Nanobody swaps against the G domain of Mycobacterium tuberculosis Era

The target is the Era-type G domain of the GTPase Era from Mycobacterium tuberculosis.

Target sequence: HSGFVCLVGRPNTGKSTLTNALVGAKVAITSTRPQTTRHAIRGIVHSDDFQIILVDTPGLHRPRTLLGKRLNDLVRETYAAVDVIGLCIPADEAIGPGDRWIVEQLRSTGPANTTLVVIVTKIDKVPKEKVVAQLVAVSELVTNAAEIVPVSAMTGDRVDLLIDVLAAALPA

Starting nanobody, numbered sequentially along the chain: EVQLVESGGGLVQPGRSLTLSCAASGFTIEGNLMGWYRQAPGKQRELVAAIYEDMSLYADSVKGRFTISRDNAKNSIYLQMNSLRPEDTALYYCAAAEGLREFKYWGQGTQVTVSS

Predicted starting complex, target first:
């Protein structure tokens, strides 16, 4: 399994910290722009069995800065650039209009070949009861998710599970 | 075929206790989000309790009185209901998700009636 993954979500959802946890200490913090691609590669996670290429995609980090047909084109361009979208929703913040907008765009305009994984981040920041509350809320909100995975990038909790889930969602 | 079968409901006096059981067949509950919902006449169905791994959630109205639990060996979840009140009167449903995706499987429900 090999392919491209982007992490999306509102600012401060833990995307950068999660990227670092996925690739380990040596790669994500010191990543430089690859000379052979126009997309910014944030890191690569690989083993003998898989290769996950984490990329930035333009525009989806600020979903309400554009209007009309340009907004729909931007969502479609994001889908075309990656095999898996990791939607980051933090456990320590309520689901808001920005999250709902992203979910609707992913439901209504996504190509059939792009897989959606929801990543509930920052589970170390809240009591376990609040983690379950957010998991229930996410499961009701994102009905087209292939998987939902709670993680803590700070503690490493379930990061290995997330790697396995992302790798399994990539094309062979 | 996936089935969820609730049992343990009945008519009880206020202040008493009941234990609801939900036996699952056709899938393994371990690793899945499980929950208890209830629906009183004329009201919308509401979440009572949910459990995922060692983490649980309770509605404010039942916190401290109800306890959700799971027995993976029996492929069952339970709801221990203590200090029952008339407002707990409802049809109680067991629900299961595949992993953490939306609750997909529902039982037919077991009636709990709390009256003097």
């Amino acid at each position: 399994h090999s392919g491209f993954v982007c992490l999306v979500g509102r600012p401060n959802t833990g995307k950068s910290t999660l990227t670092n946890a996925l690739v380990g200490a040596k790669v994500a913090i010191t990543s430089t722009r690859p000379q052979t691609t126009r997309h910014a590669i944030r890191g690569i996670v690989h083993s003998d069995d898989f290769q996950i290429i984490l990329v930035d995609t333009p525009g989806l980090h600020r979903p309400r800065t554009l209007l009309g047909k340009r907004l729909n084109d931007l969502v479609r361009e994001t889908y075309a650039a990656v095999d898996v979208i990791g939607l980051c929703i933090p456990a320590d913040e309520a689901i808001g209009p920005g999250d709902r907008w992203i979910v609707e765009q992913l439901r209504s305009t996504g190509p059939a070949n792009t897989t959606l994984v929801v990543i509930v981040t920052k589970i170390d920041k809240v009591p376990k009861e609040k983690v379950v509350a957010q998991l229930v809320a996410v499961s009701e909100l994102v009905t087209n998710a292939a998987e939902i995975v709670p993680v803590s990038a700070m503690t490493g909790d379930r990061v290995d599970l997330l790697i396995d889930v992302l790798a399994a969602a990539l094309p062979a | 075929e996936v089935q969820l079968v609730e049992s343990g409901g009945g008519l009880v006096q206020p202040g008493r206790s009941l234990t609801l059981s939900c036996a699952a067949s056709g899938f393994t509950i371990e690793g899945n989000l499980m929950g208890w919902y209830r629906q009183a006449p004329g009201k919308q169905r509401e979440l009572v309790a949910a459990i995922y791994e060692d983490m649980s959630l309770y509605a404010d109205s039942v916190k401290g009185r109800f306890t959700i639990s799971r027995d993976n060996a029996k492929n069952s979840i339970y709801l221990q209901m203590n200090s029952l009140r008339p407002e707990d009167t409802a049809l109680y449903y067991c629900a299961a998700a595949e992993g953490l995706r939306e609750f997909k499987y529902w039982g037919q429900g077991t009636q709990v009636t709390v009256s003097s």

All structures and binding changes here are computed predictions, not measurements.

The first step swaps S to K at position 56 and L to V at position 57, in the binder's CDR2. S56 grazes target E129 and V132, while L57 rests against both and A133. Relative to the starting baseline, the pair is likely to be slightly detrimental to binding, and it is dropped. Both new residues keep the same partners, so the contacts do not explain the small loss.

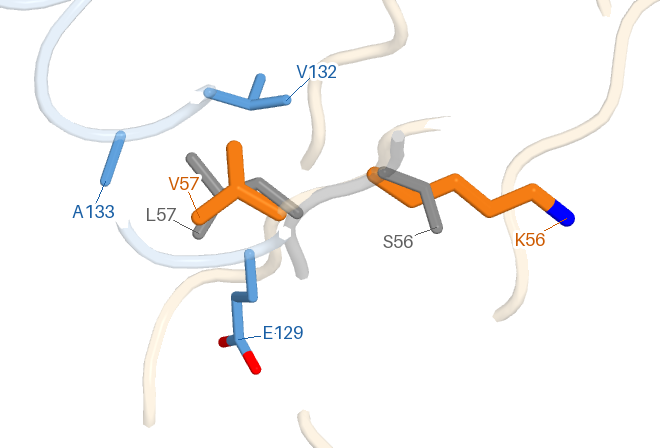
S to K at position 56 and L to V at position 57 beside target E129, V132 and A133, with old side chains gray, new ones orange and target residues blue. Each close-up shows one of several predicted models, with close polar atoms joined by dashes; only those that persist from model to model count as bonds in the text.

Next come L to D at position 57 and E to P at position 102, in CDR3. L57 lies against target E129, V132 and A133, and E102 against target T143. The model returns greatly impaired binding, and neither swap is kept. The binder can no longer be placed reliably. An acid beside target E129 could be repelled, and proline could distort CDR3, but this step cannot separate the two.

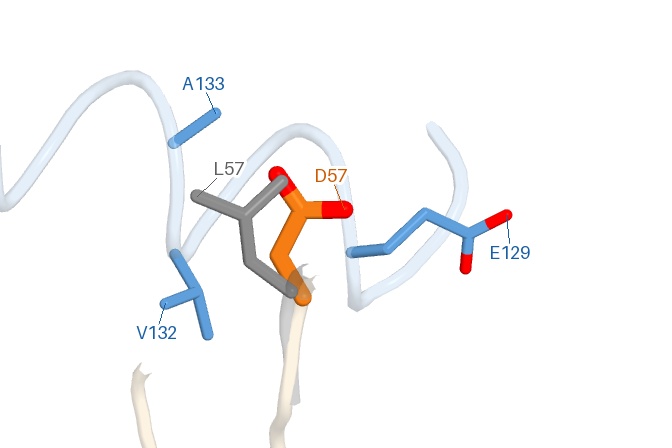
L to D at position 57, with target E129, V132 and A133.

E to P at position 102 is then tried alone, replacing the side chain that meets target T143. When it is introduced into the baseline, predicted binding declines sharply. Again no dependable pose emerges. Proline, which restricts the backbone and lacks an amide hydrogen, may be incompatible with this loop's shape. It is enough to account for the previous loss, leaving the effect of D57 unknown.

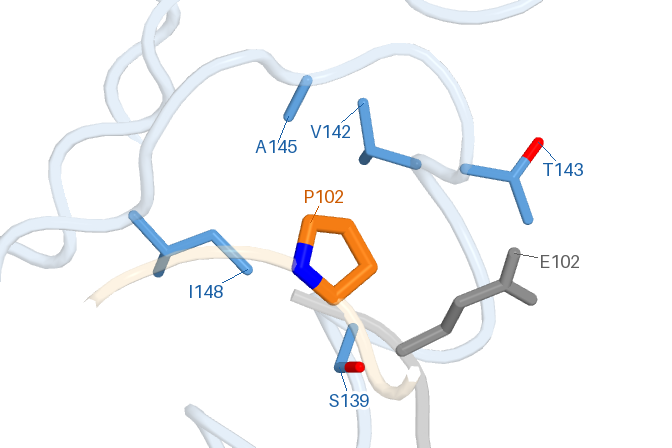
E to P at position 102, with target S139, V142, T143, A145 and I148.

The next step pairs M to Q at position 55 with R to Q at position 101. M55 sits against target K128, V131 and V132, and R101 skims target S139, A145, A146 and I148. With these in place, the binder is predicted to underperform the baseline by a wide margin. Its placement becomes uncertain. Losing a hydrophobic contact, a positive charge or both could be responsible.

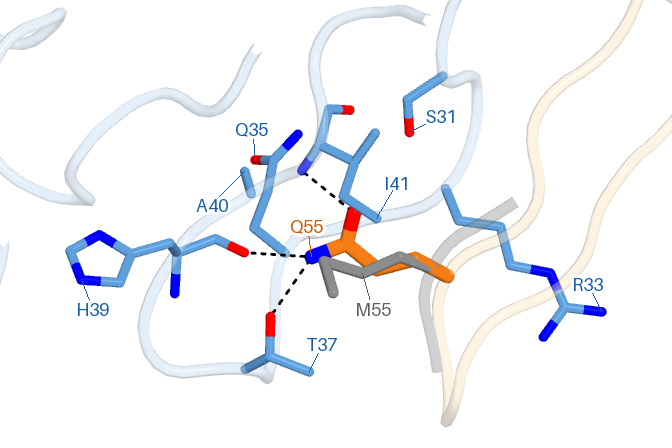
M to Q at position 55, with the old binder laid onto the new pose near target R33, Q35, T37 and H39.

R to H at position 101 alone alters the same light contact with target S139, A145, A146 and I148. With this swap, predicted affinity falls, so arginine stays. H101 hydrogen bonds to the backbone of target A145 and A146 and leans on A146. These added contacts apparently do not replace what arginine offers, perhaps a positive charge near target E147.

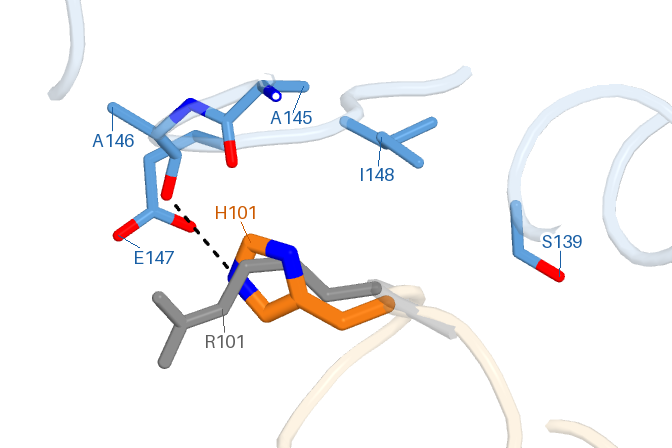
R to H at position 101, with target S139 and A145 to I148.

R to H at position 101 returns alongside D to Q at position 54. In the baseline, R101 brushes the target around A146, and D54 forms a salt bridge with target K128. Our model suggests that the pair leaves recognition about the same, and the baseline stands. Q54 only just reaches target K128, while H101 contacts target A146 and bonds to its backbone. Q54 may offset the cost of histidine, which suggests that the salt bridge is dispensable.

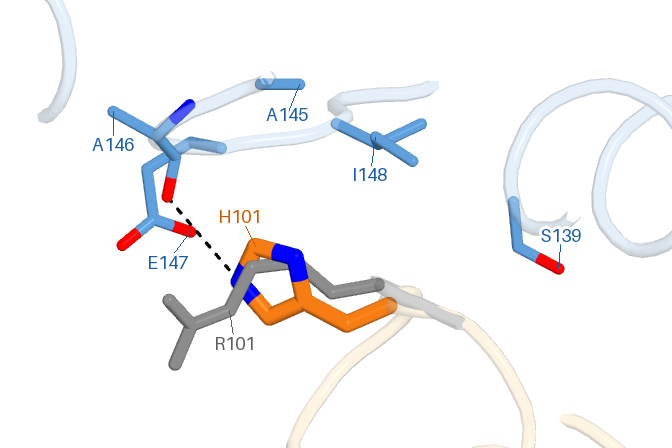
R to H at position 101 in the paired swap, with target S139 and A145 to I148.

The following step swaps L to N at position 57 and E to F at position 98. L57 contacts target E129, V132 and A133, whereas E98 in CDR3 has no stable partner. The pair is likely beneficial for binding and becomes the baseline. N57 keeps leucine's neighbors and adds a hydrogen bond to the backbone of target E129, while F98 makes no lasting contact. The new bond is a plausible cause, though neither swap is tested alone.

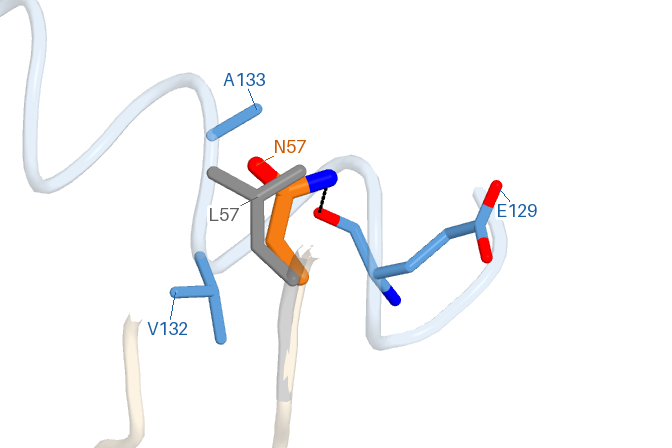
L to N at position 57, with target E129, V132 and A133.

S to T at position 56 adds a methyl group to a residue that now grazes target K128, E129 and V132. The model reports impaired binding, and serine stays. T56 makes the same faint contacts, and binder D54 settles against target K128. These contacts do not explain the loss, although threonine's branching next to the backbone might suit CDR2 poorly.

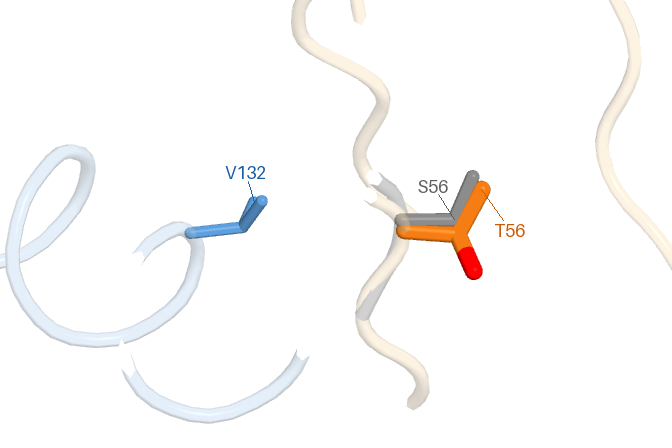
S to T at position 56, with target V132.

R to L at position 101 puts a hydrophobic residue where arginine skims target S139, A145, A146 and I148. When it is introduced, modelled binding declines, and the swap is dropped. L101 lies against target E147, while binder D54 and K63 gain contact with target K128 and E129, respectively. As with histidine, losing the positive charge near an acidic residue may outweigh the closer fit.

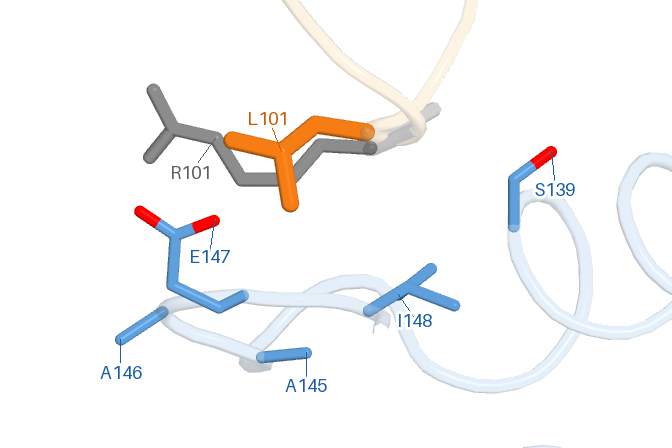
R to L at position 101, with target S139 and A145 to I148.

G to N at position 31, in CDR1, is combined with S to T at position 56. G31 has no stable target contact, and S56 lightly meets target K128, E129 and V132. With both in place, the binder is expected to underperform the baseline, and neither is kept. N31 finds no partner and T56 stays peripheral, though binder D54 and R101 gain contact with target K128 and E147. Threonine is unfavorable alone and could account for the result.

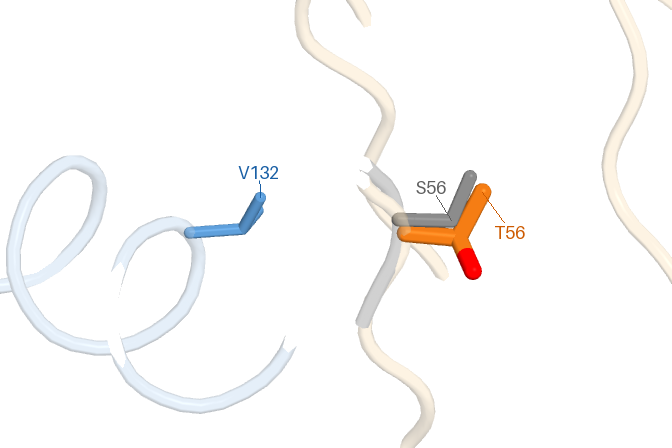
S to T at position 56 in the paired swap, with target V132.

Next are N to R at position 32 and F to N at position 103. N32 in CDR1 has no regular partner, and F103 in CDR3 just reaches target V136. With these swaps, predicted affinity rises, and both enter the baseline. The pose shifts, bringing R32 near target E147 and N103 near target T143. Binder L33 gains target L135, binder Y52 gains target P150, and binder K104 forms a salt bridge with target E140. Meanwhile, binder M55 leaves target V132, and binder L100 leaves target L135 and I148. The benefit may come from this overall reseating.

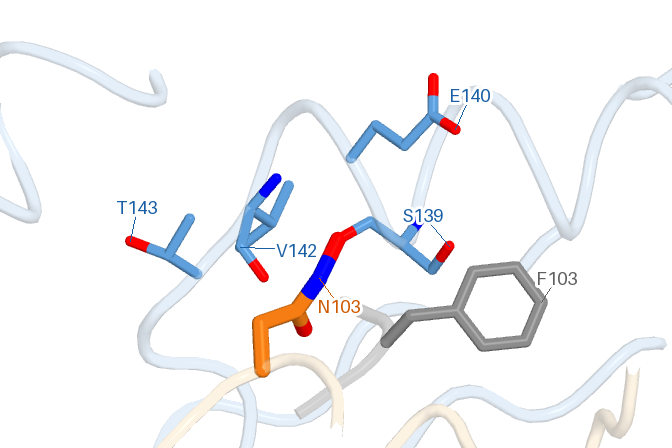
F to N at position 103, with the old binder laid onto the new pose near target S139, E140, V142 and T143.

R to W at position 32 and S to W at position 56 replace residues that graze the target, the first at E147 and the second at E129 and V132. Our model suggests little effect on recognition, so the baseline is unchanged. W32 has no lasting contact, and W56 stays marginal. Binder F98 gains target V138, S139 and A145, while binder Y37 and K104 lose their hydrogen bond and salt bridge to target E140. These changes may roughly cancel.

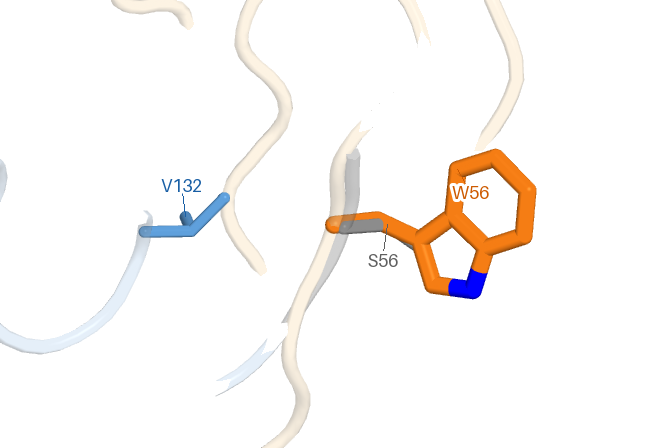
S to W at position 56, with target V132.

G to N at position 31 is now tried alone, at a glycine that still has no stable target contact. It is likely beneficial relative to the baseline and is carried forward. N31 hydrogen bonds to target R158 and rests on target L161. Binder Y52 also meets R158, although the salt bridges from binder E53 to R158 and from binder K104 to target E140 disappear. The same asparagine finds no partner in the earlier step, so the shifted pose probably brings these residues within reach.

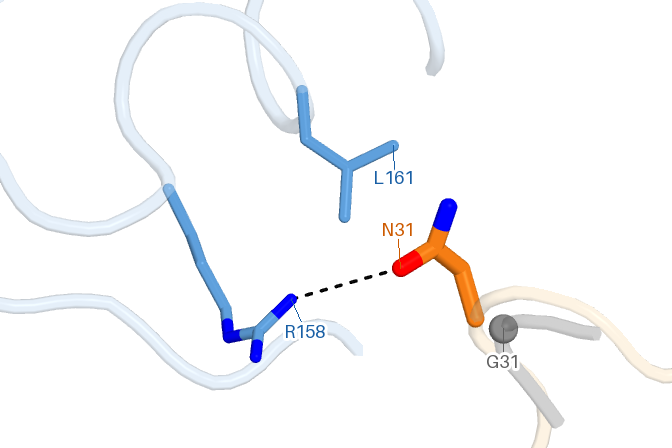
G to N at position 31, with target R158 and L161.

N to W at position 31 then replaces the amide that bonds to target R158 and touches target L161. The model's output is impaired binding, and asparagine stays. W31 keeps the L161 contact without the hydrogen bond. Binder E53 and D54 form salt bridges with target R158, but binder Y52 loses that residue and binder N57 loses its bond to target E129. A compact polar side chain seems to fit here better than a large ring.

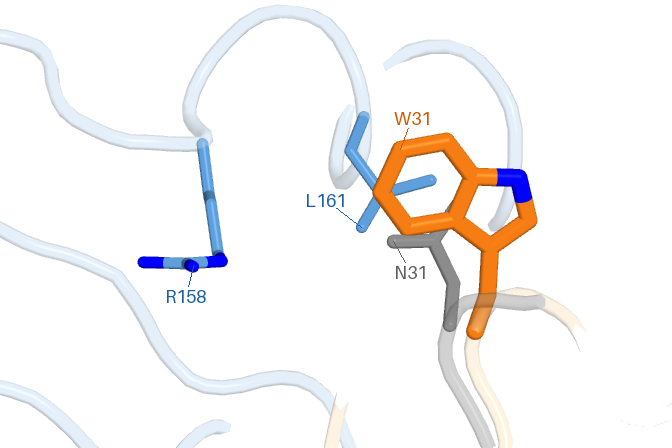
N to W at position 31, with target R158 and L161.

Another step swaps N to K at position 57 and L to S at position 100. N57 bonds to the backbone of target E129 and contacts target V132 and A133, while L100 skims target T143, N144 and A145. When the pair is introduced, predicted binding holds about steady, and it is not adopted. K57 lies along the same target residues, S100 remains peripheral, and binder K63 gains a salt bridge with target E129. Lysine's long chain and that bridge may compensate for the missing hydrogen bond.

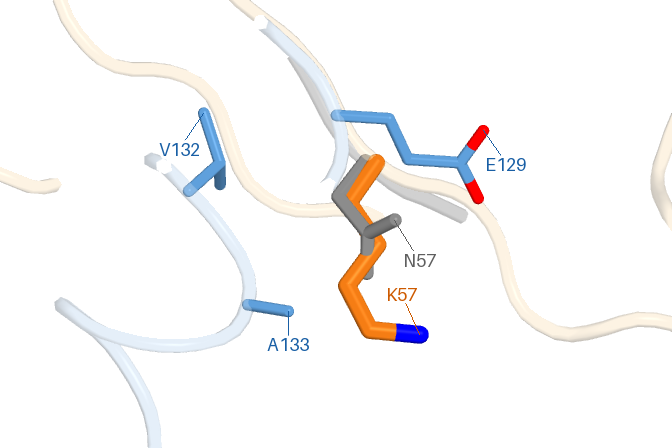
N to K at position 57, with target E129, V132 and A133.

S to T at position 56 is next paired with N to F at position 103. S56 grazes target E129 and V132, and N103 bonds to the backbone of target S139 while nestling against S139 and T143. With both in place, the binder is predicted to underperform the baseline. T56 changes little, and F103 only brushes target T143. Binder F98 gains target S139, V142 and A145, while binder Y52 loses target R158. Either swap could contribute.

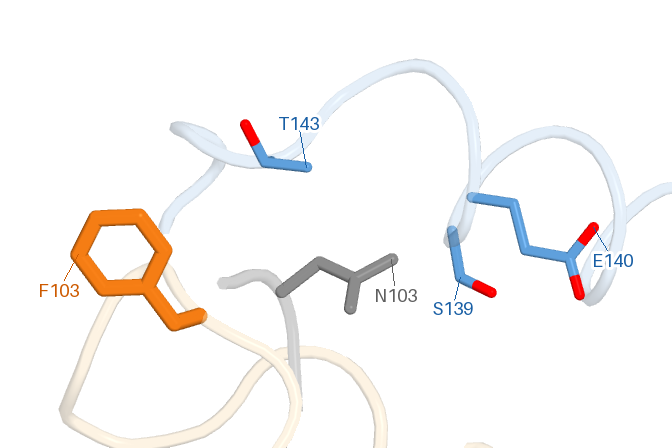
N to F at position 103, with target S139, E140 and T143.

N to F at position 103 alone restores the starting residue where asparagine engages target S139 and T143. With this swap, computed affinity falls, so N103 stays. F103 spreads over target T143 to A146, and binder F98 gains target S139, A145 and E147, but binder N57 loses its bond to target E129. The ring cannot hydrogen bond to the target's S139 backbone, and broader packing apparently does not make up for that.

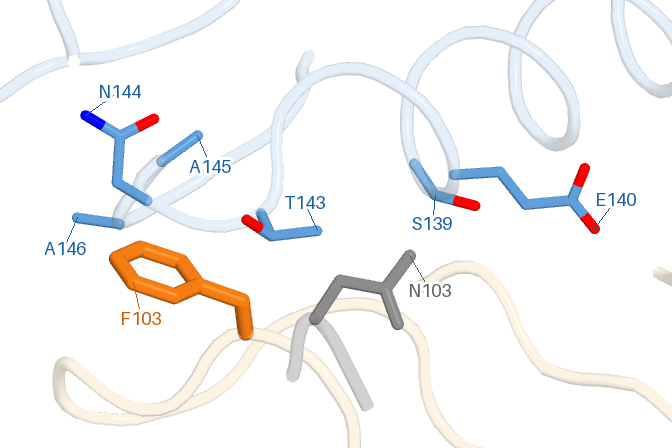
N to F at position 103, with target S139, E140 and T143 to A146.

F to H at position 98 changes a ring that lightly touches target A145 and A146. Our model suggests that recognition is essentially unaffected, and phenylalanine is retained. H98 grazes target E147. Binder K104 regains its salt bridge with target E140, while binder R32 loses the one it makes with target E147 in the baseline. One charge pair may substitute for the other.

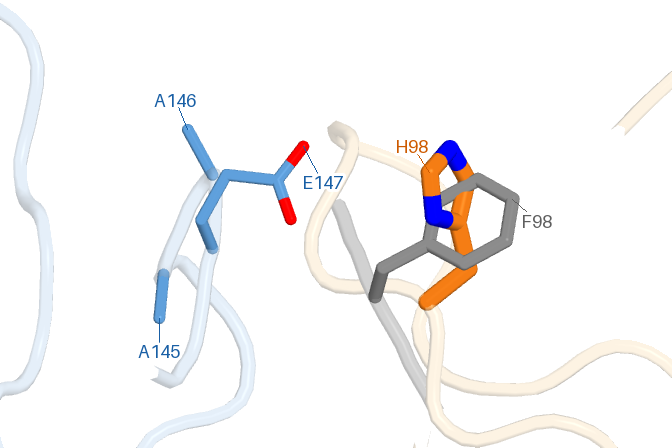
F to H at position 98, with target A145, A146 and E147.

E to L at position 53 is combined with N to F at position 103. E53 just reaches target R158, and N103 holds target S139 and T143. The pair is likely to be strongly detrimental to binding and is dropped. L53 and F103 only graze target R158 and S139, respectively. Binder N31, R32 and Y52 lose their respective interactions with target L161, E147 and R158, while binder D54, M55 and L100 gain contact with target K128, V132 and L135. The loss exceeds that from F103 alone, so removing an acid near target R158 probably adds to it.

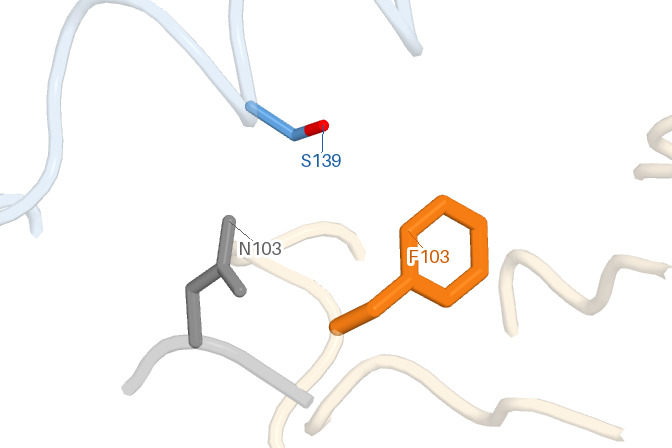
N to F at position 103, with the old binder laid onto the new pose near target S139.

The best design overall carries G to N at position 31, N to R at position 32, L to N at position 57, E to F at position 98 and F to N at position 103. It is predicted to bind far better than the start, and its interface is modelled with confidence.

Final sequence: EVQLVESGGGLVQPGRSLTLSCAASGFTIENRLMGWYRQAPGKQRELVAAIYEDMSNYADSVKGRFTISRDNAKNSIYLQMNSLRPEDTALYYCAAAFGLRENKYWGQGTQVTVSS

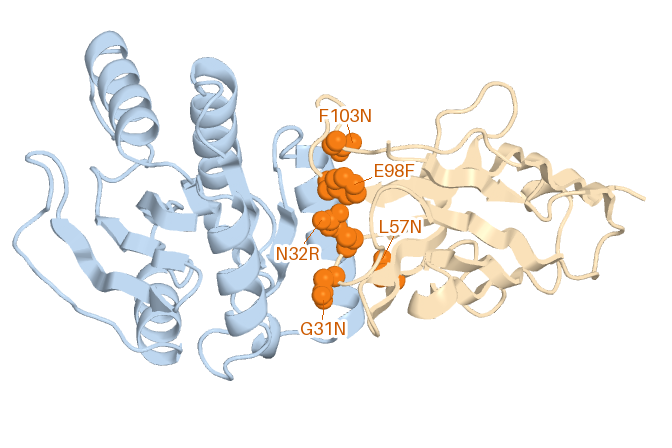
The whole final complex, with the target pale blue, the binder pale orange and side chains that differ from the start as orange spheres.

The predictions favor a binder with a hydrophobic center and compact hydrogen bonding residues around it. Binder L33, framework L47 and Y52 cover target L135, V136 and P150, while binder M55 meets target K128 and V131. Asparagine suits position 31, facing target R158 and L161, and position 103, facing the backbone of target S139. It also suits position 57, by the backbone of target E129, although lysine is tolerated there in a paired swap. Binder G99 adds a backbone hydrogen bond to target A145. Salt bridges from binder R32 to target E147 and from binder D54 to target K128 appear more negotiable, as do the side chains at positions 98 and 100.

The predictions disfavor proline at binder position 102, threonine at 56, and large rings in place of the asparagines at 31 and 103. They also favor keeping binder R101, at least in the earlier pose, and, on the weaker evidence of paired swaps, E53 and M55. Extra packing alone is a poor guide on this surface, particularly when it costs a hydrogen bond or a well-placed charge.